Editing a nanobody against TnpV

A phenylalanine near the C-terminus of the TnpV protein from Eubacteriales stood out as a loop residue in an otherwise helical binding site. All structures and binding effects described here came from computation rather than measurement.

Target sequence: MEITYRQVGDYLLPELELRSEEIRIIGKYGMLRRTYLKEYKPGWYQSMILTGKLDKHLADVEEQATIRFEQIVKQMKKAEGVTEELKNENQFVWIQKMNNIQARAMEIIGEELIFV

Starting nanobody: EVQLVESGGGLVQPGGSLRLSCAASGFPFRFYRIAWFRQAPGKEREGVSGILVQSGSTYYADSVKGRFTISSDNAKNTVYLQMNSLRPEDTAVYYCARSILTSYGFGFPSGYSYWGKGTLVTVSS

In silico complex, binder last:
């Protein structure tokens, strides 16, 4: 028997019964997306609640944003020479570059997936 | 279009006060950390104060604690920096910047991806 999870509002709860259809995780991207829809797209938000589609949408955004973020960070690290060699040679510069890459990647995620 | 527009800079005598404004547009304001940085001639840009817009949590550099107060007016998408008891050492161009991420310290310029053009503050007798 495989352990499955049931989504209840903003929480992913383990289900020890055979009732759960899908394991879904709502993390920081899903939480940001929910808040954005509620405050900036309230009609869309209410429609998804009424049709029972909100939790799936939030989990899909969480998954897409997670994948896309890692892709963008990987691409920027390669393009800007942010490597394990740099980390070993100058950890302070490596940290600064990584912080900036992550900040820029988050801006792209916000524009593409979360604040739309 | 995303914009951060600083205003309120000017010439003031030591011990005086100024209120800087950072007007934000083109993005969902409440989801961001907004920070003020300053850069004096020949010096590196340094963090002054920051605010997490949604929670209202505030941060200050030690050099300005007790003299400067950061706040936001979410209805106007504007962050303010009230600067009291100004000193000549506060003379700088003041910039506002934004970031979604809050996992790094507020005062590190590398953690901010969008910057305003700045407003000049001169403190001199």

Residues were numbered sequentially along each chain, not by an antibody scheme. That phenylalanine, target F115, joined target Y36 and Y40 in an aromatic patch under the binder's CDR1, while CDR3 lay along the target helix running through Q96 and E107. The starting nanobody was the first working design.

The first variant carried P28R and F29G in CDR1. P28 had rested against target Y36, Y40 and F115, and F29 had grazed target Y40. The variant was predicted to leave the binder far less able to bind and was dropped. No reliable pose emerged. Losing a rigid proline and gaining a flexible glycine may have loosened the loop, but the two effects could not be separated.

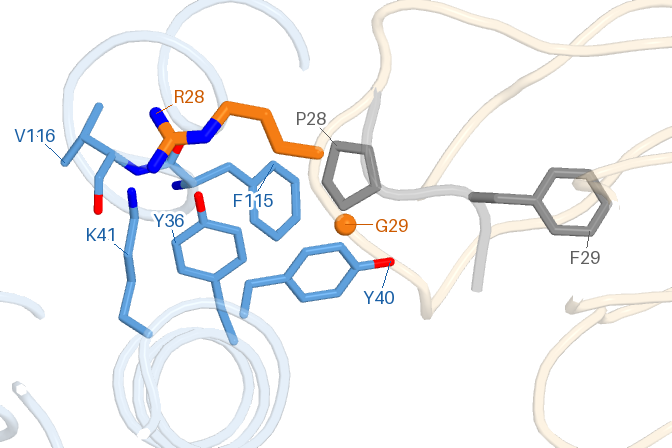
P28R and F29G laid onto the earlier pose near target Y36, Y40 and F115, with old side chains gray, new ones orange and target residues blue. Only one of the repeated predictions is pictured each time, with dashes for its possible hydrogen bonds; the text goes by what most predictions agree on, which may be fewer bonds.

Q54R changed a CDR2 glutamine that had no lasting target contact. With this edit, the binder was expected to bind more readily, and it became the working design. R54 formed a salt bridge with target E39, while binder R30 stopped packing against that glutamate. The longer, positively charged side chain probably supplied an attraction that glutamine could not.

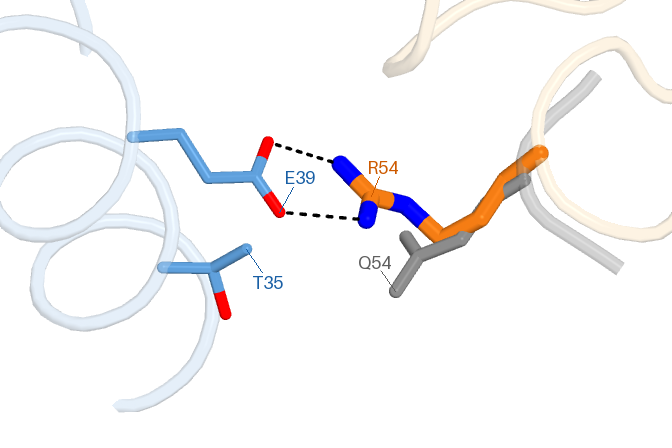
Q54R beside target T35 and E39.

I100K and G111T came next, in CDR3. I100 had leaned on target M106, and G111 had brushed target N99 and A103. Compared with the working design, this binder showed a large predicted loss of affinity, and neither edit was kept. It could not be placed with confidence. Putting a charged lysine against a nonpolar methionine was one plausible cost.

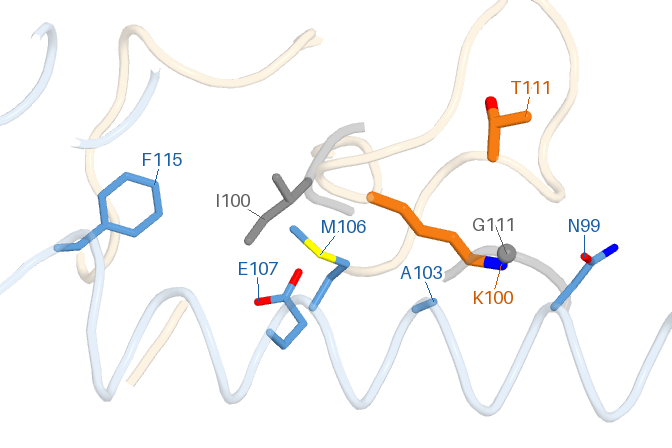
I100K and G111T with target N99, A103 and M106.

I100F and G111T replaced the same isoleucine on target M106 and the same glycine near target N99 and A103. This variant was predicted to leave the binder better able to bind, and both edits entered the working design. In a shifted pose, F100 reached target L32, M106, I114 and F115, and T111 settled against target N99. Binder L101 gained target L32, and binder Y114 met target E107 and hydrogen-bonded to target E111. The ring probably filled the hydrophobic patch more fully, although neither edit was tested alone. Since both variants shared T111, lysine was the likely trouble in the previous one.

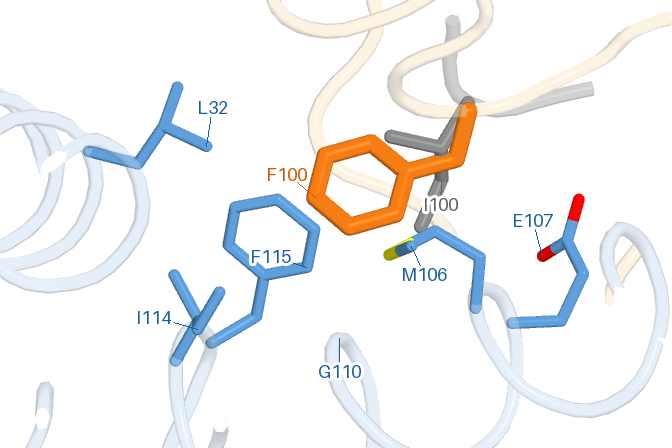
I100F among target L32, M106, I114 and F115.

F31I and F100Y altered two rings. F31 had lain against target L32, T35, Y36, Y40 and F115, and F100 against target L32, M106, I114 and F115. So edited, the binder was expected to bind far less readily and was set aside. No dependable pose was found. Isoleucine may have covered the aromatic patch poorly, or the tyrosine hydroxyl may have been costly to bury.

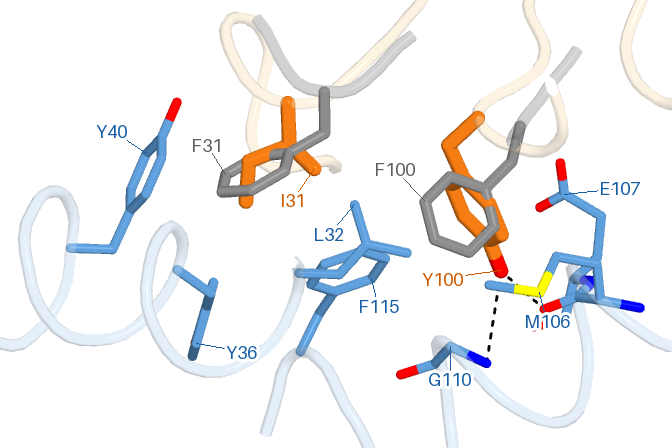
F31I and F100Y with target L32, Y36, Y40, M106 and F115.

S99I and T111S changed a serine that skimmed target E107 and the threonine resting on target N99. Relative to the working design, computed affinity was about the same, so the edits were not adopted. I99 and S111 touched the target only lightly. As the pose moved, binder F108 met target Q96 and N99, and F100 gained a backbone hydrogen bond to target E107, but F100 and L101 left target L32. These gains and losses may have cancelled.

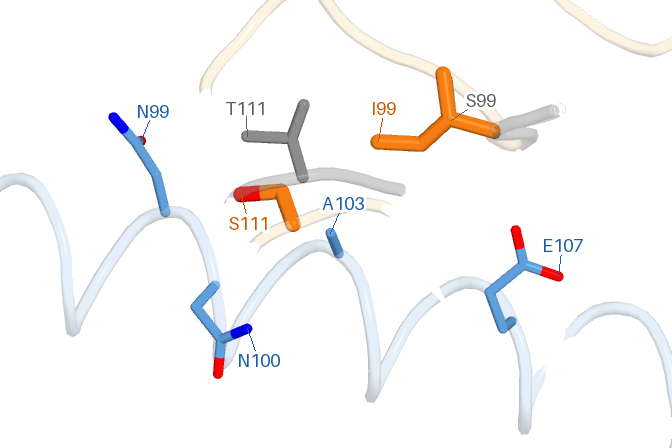
S99I and T111S near target N99, A103 and E107, with the old binder laid onto the new pose.

P28V and S110Y followed. P28 had sat on target Y36, Y40 and F115, while S110 had touched target Q96 and made backbone hydrogen bonds with target N100. The variant was modelled as less able to bind and was not kept. The pose shifted, V28 missed target Y36, and Y110 kept target Q96 but lost the bonds to target N100. Binder Y114 also lost its bond to target E111. The bulky tyrosine may have displaced the backbone, though valine's reduced coverage could also have mattered.

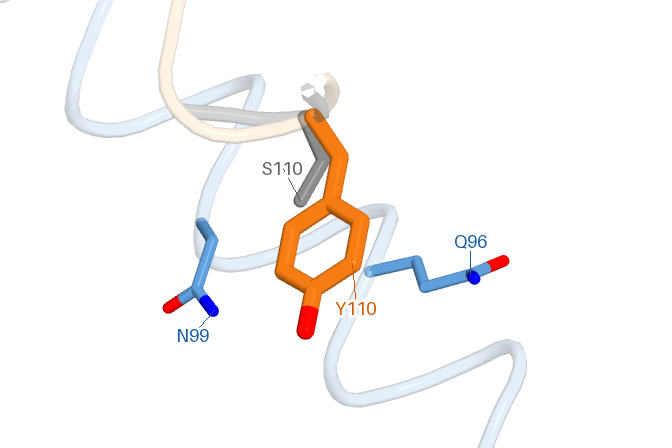
S110Y beside target Q96 and N99.

T102L and T111I replaced two CDR3 threonines, the first without a stable contact and the second against target N99. Carrying both, the binder was expected to bind about as before, and the working design stood. L102 found no steady partner, and I111 only grazed target N99 and A103. F100 gained a backbone hydrogen bond to target E107 but left target I114, and L101 left target L32 and M106. Again, the trade appeared roughly even.

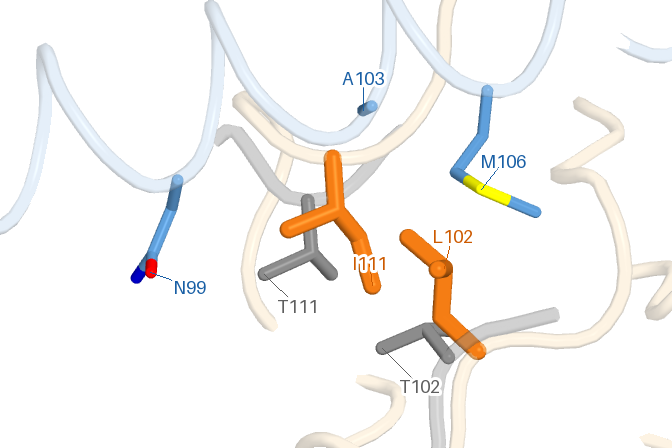
T102L and T111I with target N99, A103 and M106.

S99A and L101E edited the serine brushing target E107 and a leucine lying on target L32 and M106. Against the working design, this binder showed a large loss of predicted affinity and was discarded. A99 kept the light contact, but E101 held none, and F100 lost target I114. A carboxylate beside a hydrophobic patch seemed the likelier cause, though it was not isolated.

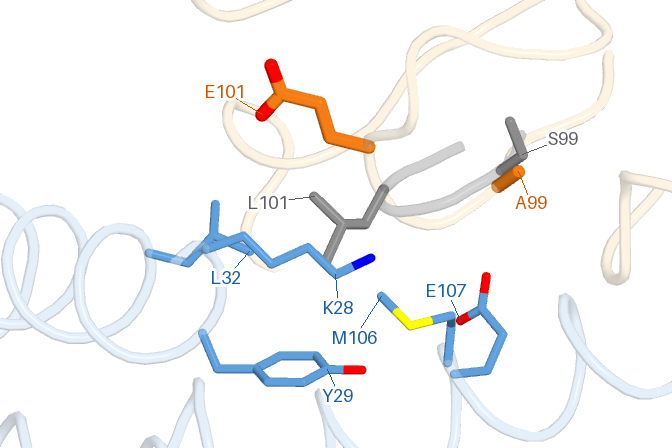
S99A and L101E near target L32, M106 and E107.

Y32K and F100V each replaced an aromatic residue. Y32 had touched target F115, and F100 had covered target L32, M106, I114 and F115. The variant was predicted to be far less able to bind and went no further. It gave no trustworthy pose. Removing two of the rings around target F115 probably cost too much packing, with each edit's share unknown.

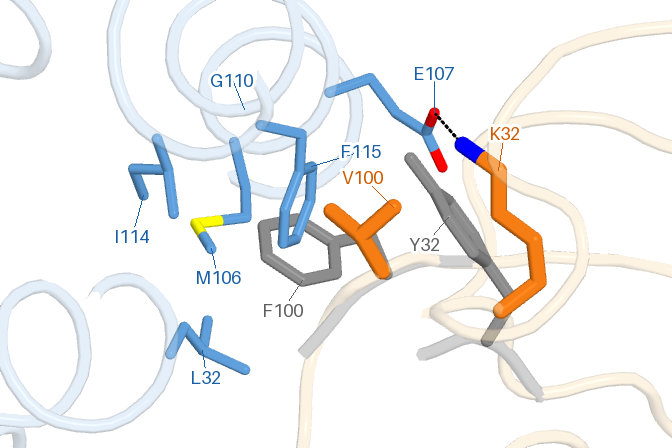
Y32K and F100V with target L32, M106, I114 and F115.

V53L in CDR2 and T102L in CDR3 changed residues that had no persistent target contact. With this pair, the binder was expected to bind more readily, and both joined the working design. Neither leucine engaged the target steadily. Binder Y104 gained a hydrogen bond to target Q102, F100 exchanged target I114 for a backbone hydrogen bond to target E107, and L101 moved from target L32 and M106 to target A103. The contacts did not clearly explain the gain; an indirect effect on loop shape was possible.

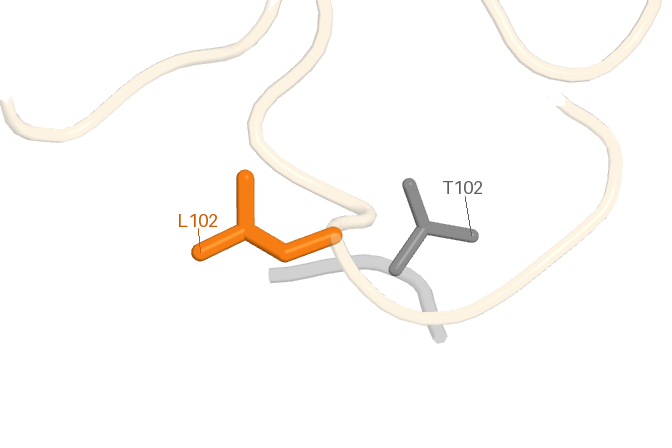
T102L, with no target residue near enough to draw.

T111H replaced the threonine that rested on target N99. Compared with the working design, the binder showed a large computed loss of affinity, so threonine stayed. H111 touched and hydrogen-bonded to target N99, but the pose shifted. L102 gained target K28 and L32, while F100, L101 and S113 lost their packing on target G110, A103 and E107, respectively. Glycine, serine and isoleucine had all been accommodated here, suggesting that the ring was too large to fit without moving CDR3.

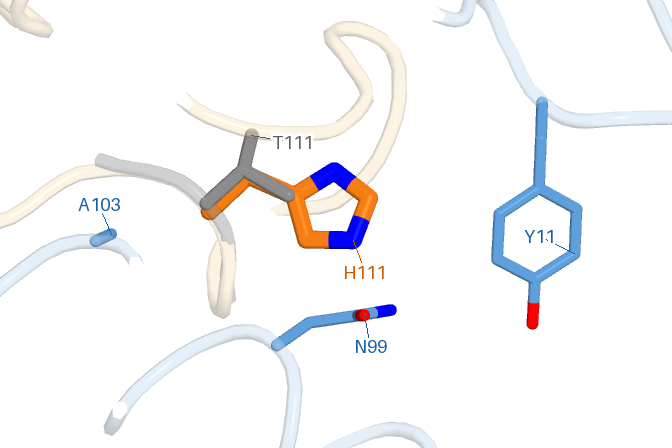
T111H near target Y11, N99 and A103, with the old binder laid onto the new pose.

S113T added a methyl group to a CDR3 serine lying against target E107. The variant was predicted to leave the binder about as able to bind and was not carried forward. T113 touched target A103, R104 and E107 and hydrogen-bonded to the last. The added contacts brought no evident benefit, for reasons that remained unclear.

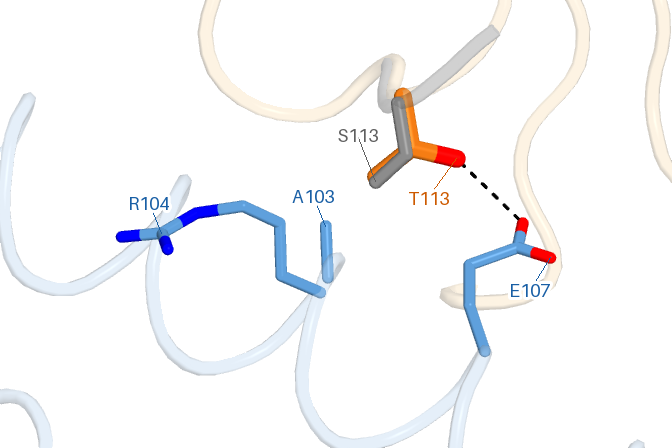
S113T beside target A103, R104 and E107.

F29Y and F31R returned to CDR1, where F29 had skimmed target Y40 and F31 had nestled among target L32, T35, Y36, Y40 and F115. With these edits, the binder was expected to bind far less readily, and both were dropped. Its placement was uncertain. Arginine's charge probably suited the aromatic patch poorly, although F29Y may have contributed.

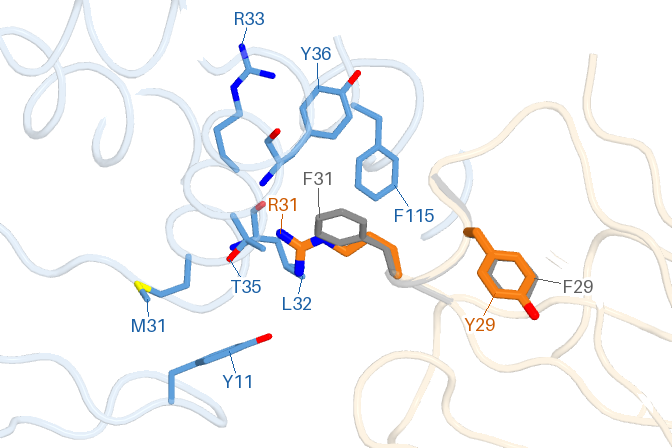
F29Y and F31R laid onto the earlier pose near target L32, T35, Y36 and F115.

F31Y added a hydroxyl to that same ring amid target L32, T35, Y36, Y40 and F115. Relative to the working design, the binder showed a large predicted loss of affinity, and phenylalanine was retained. Y31 kept those neighbours and added hydrogen bonds to target E39 and the backbone of target T35 and Y36. The contacts alone did not explain the loss. Perhaps the new bonds failed to repay the cost of stripping water from the hydroxyl.

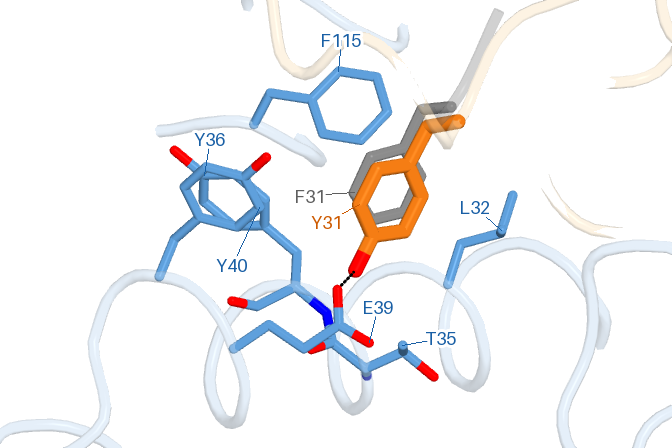
F31Y among target L32, T35, Y36, E39, Y40 and F115.

The best design overall carried V53L, Q54R, I100F, T102L and G111T, and was predicted to bind far better than the start.

Final nanobody: EVQLVESGGGLVQPGGSLRLSCAASGFPFRFYRIAWFRQAPGKEREGVSGILLRSGSTYYADSVKGRFTISSDNAKNTVYLQMNSLRPEDTAVYYCARSFLLSYGFGFPSTYSYWGKGTLVTVSS

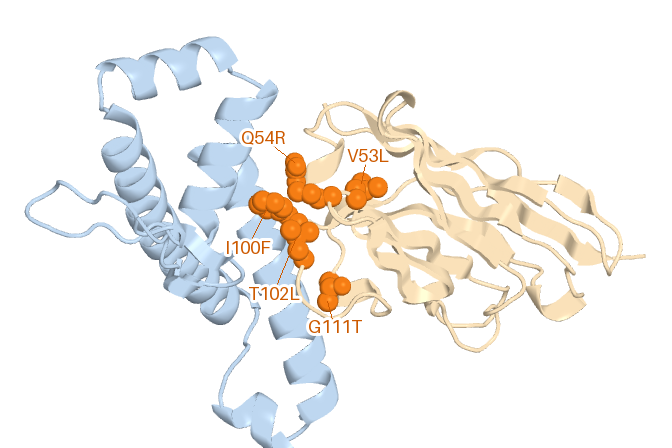
The final complex, with the target pale blue, the binder pale orange and side chains that differ from the start as orange spheres.

The predictions favored surrounding target F115 and its hydrophobic neighbours with rings: binder P28, F31, Y32 and F100. Around that core, they favored arginines at binder positions 54 and 98, paired with target E39 and E107, although R98 was never varied. Along the target helix, the preferred binder had a nonpolar L101, a small S110 with backbone bonds to target N100, and a modest side chain such as threonine at 111. Leucines at binder positions 53 and 102 helped as a pair without steady target contact.

The clearest things to avoid in the binder were tyrosine at 31 and histidine at 111, each disfavored despite new hydrogen bonds. Paired edits also argued, less directly, against charges at 28, 31, 32, 100 or 101, smaller side chains in place of F31 or F100, and bulk at 110.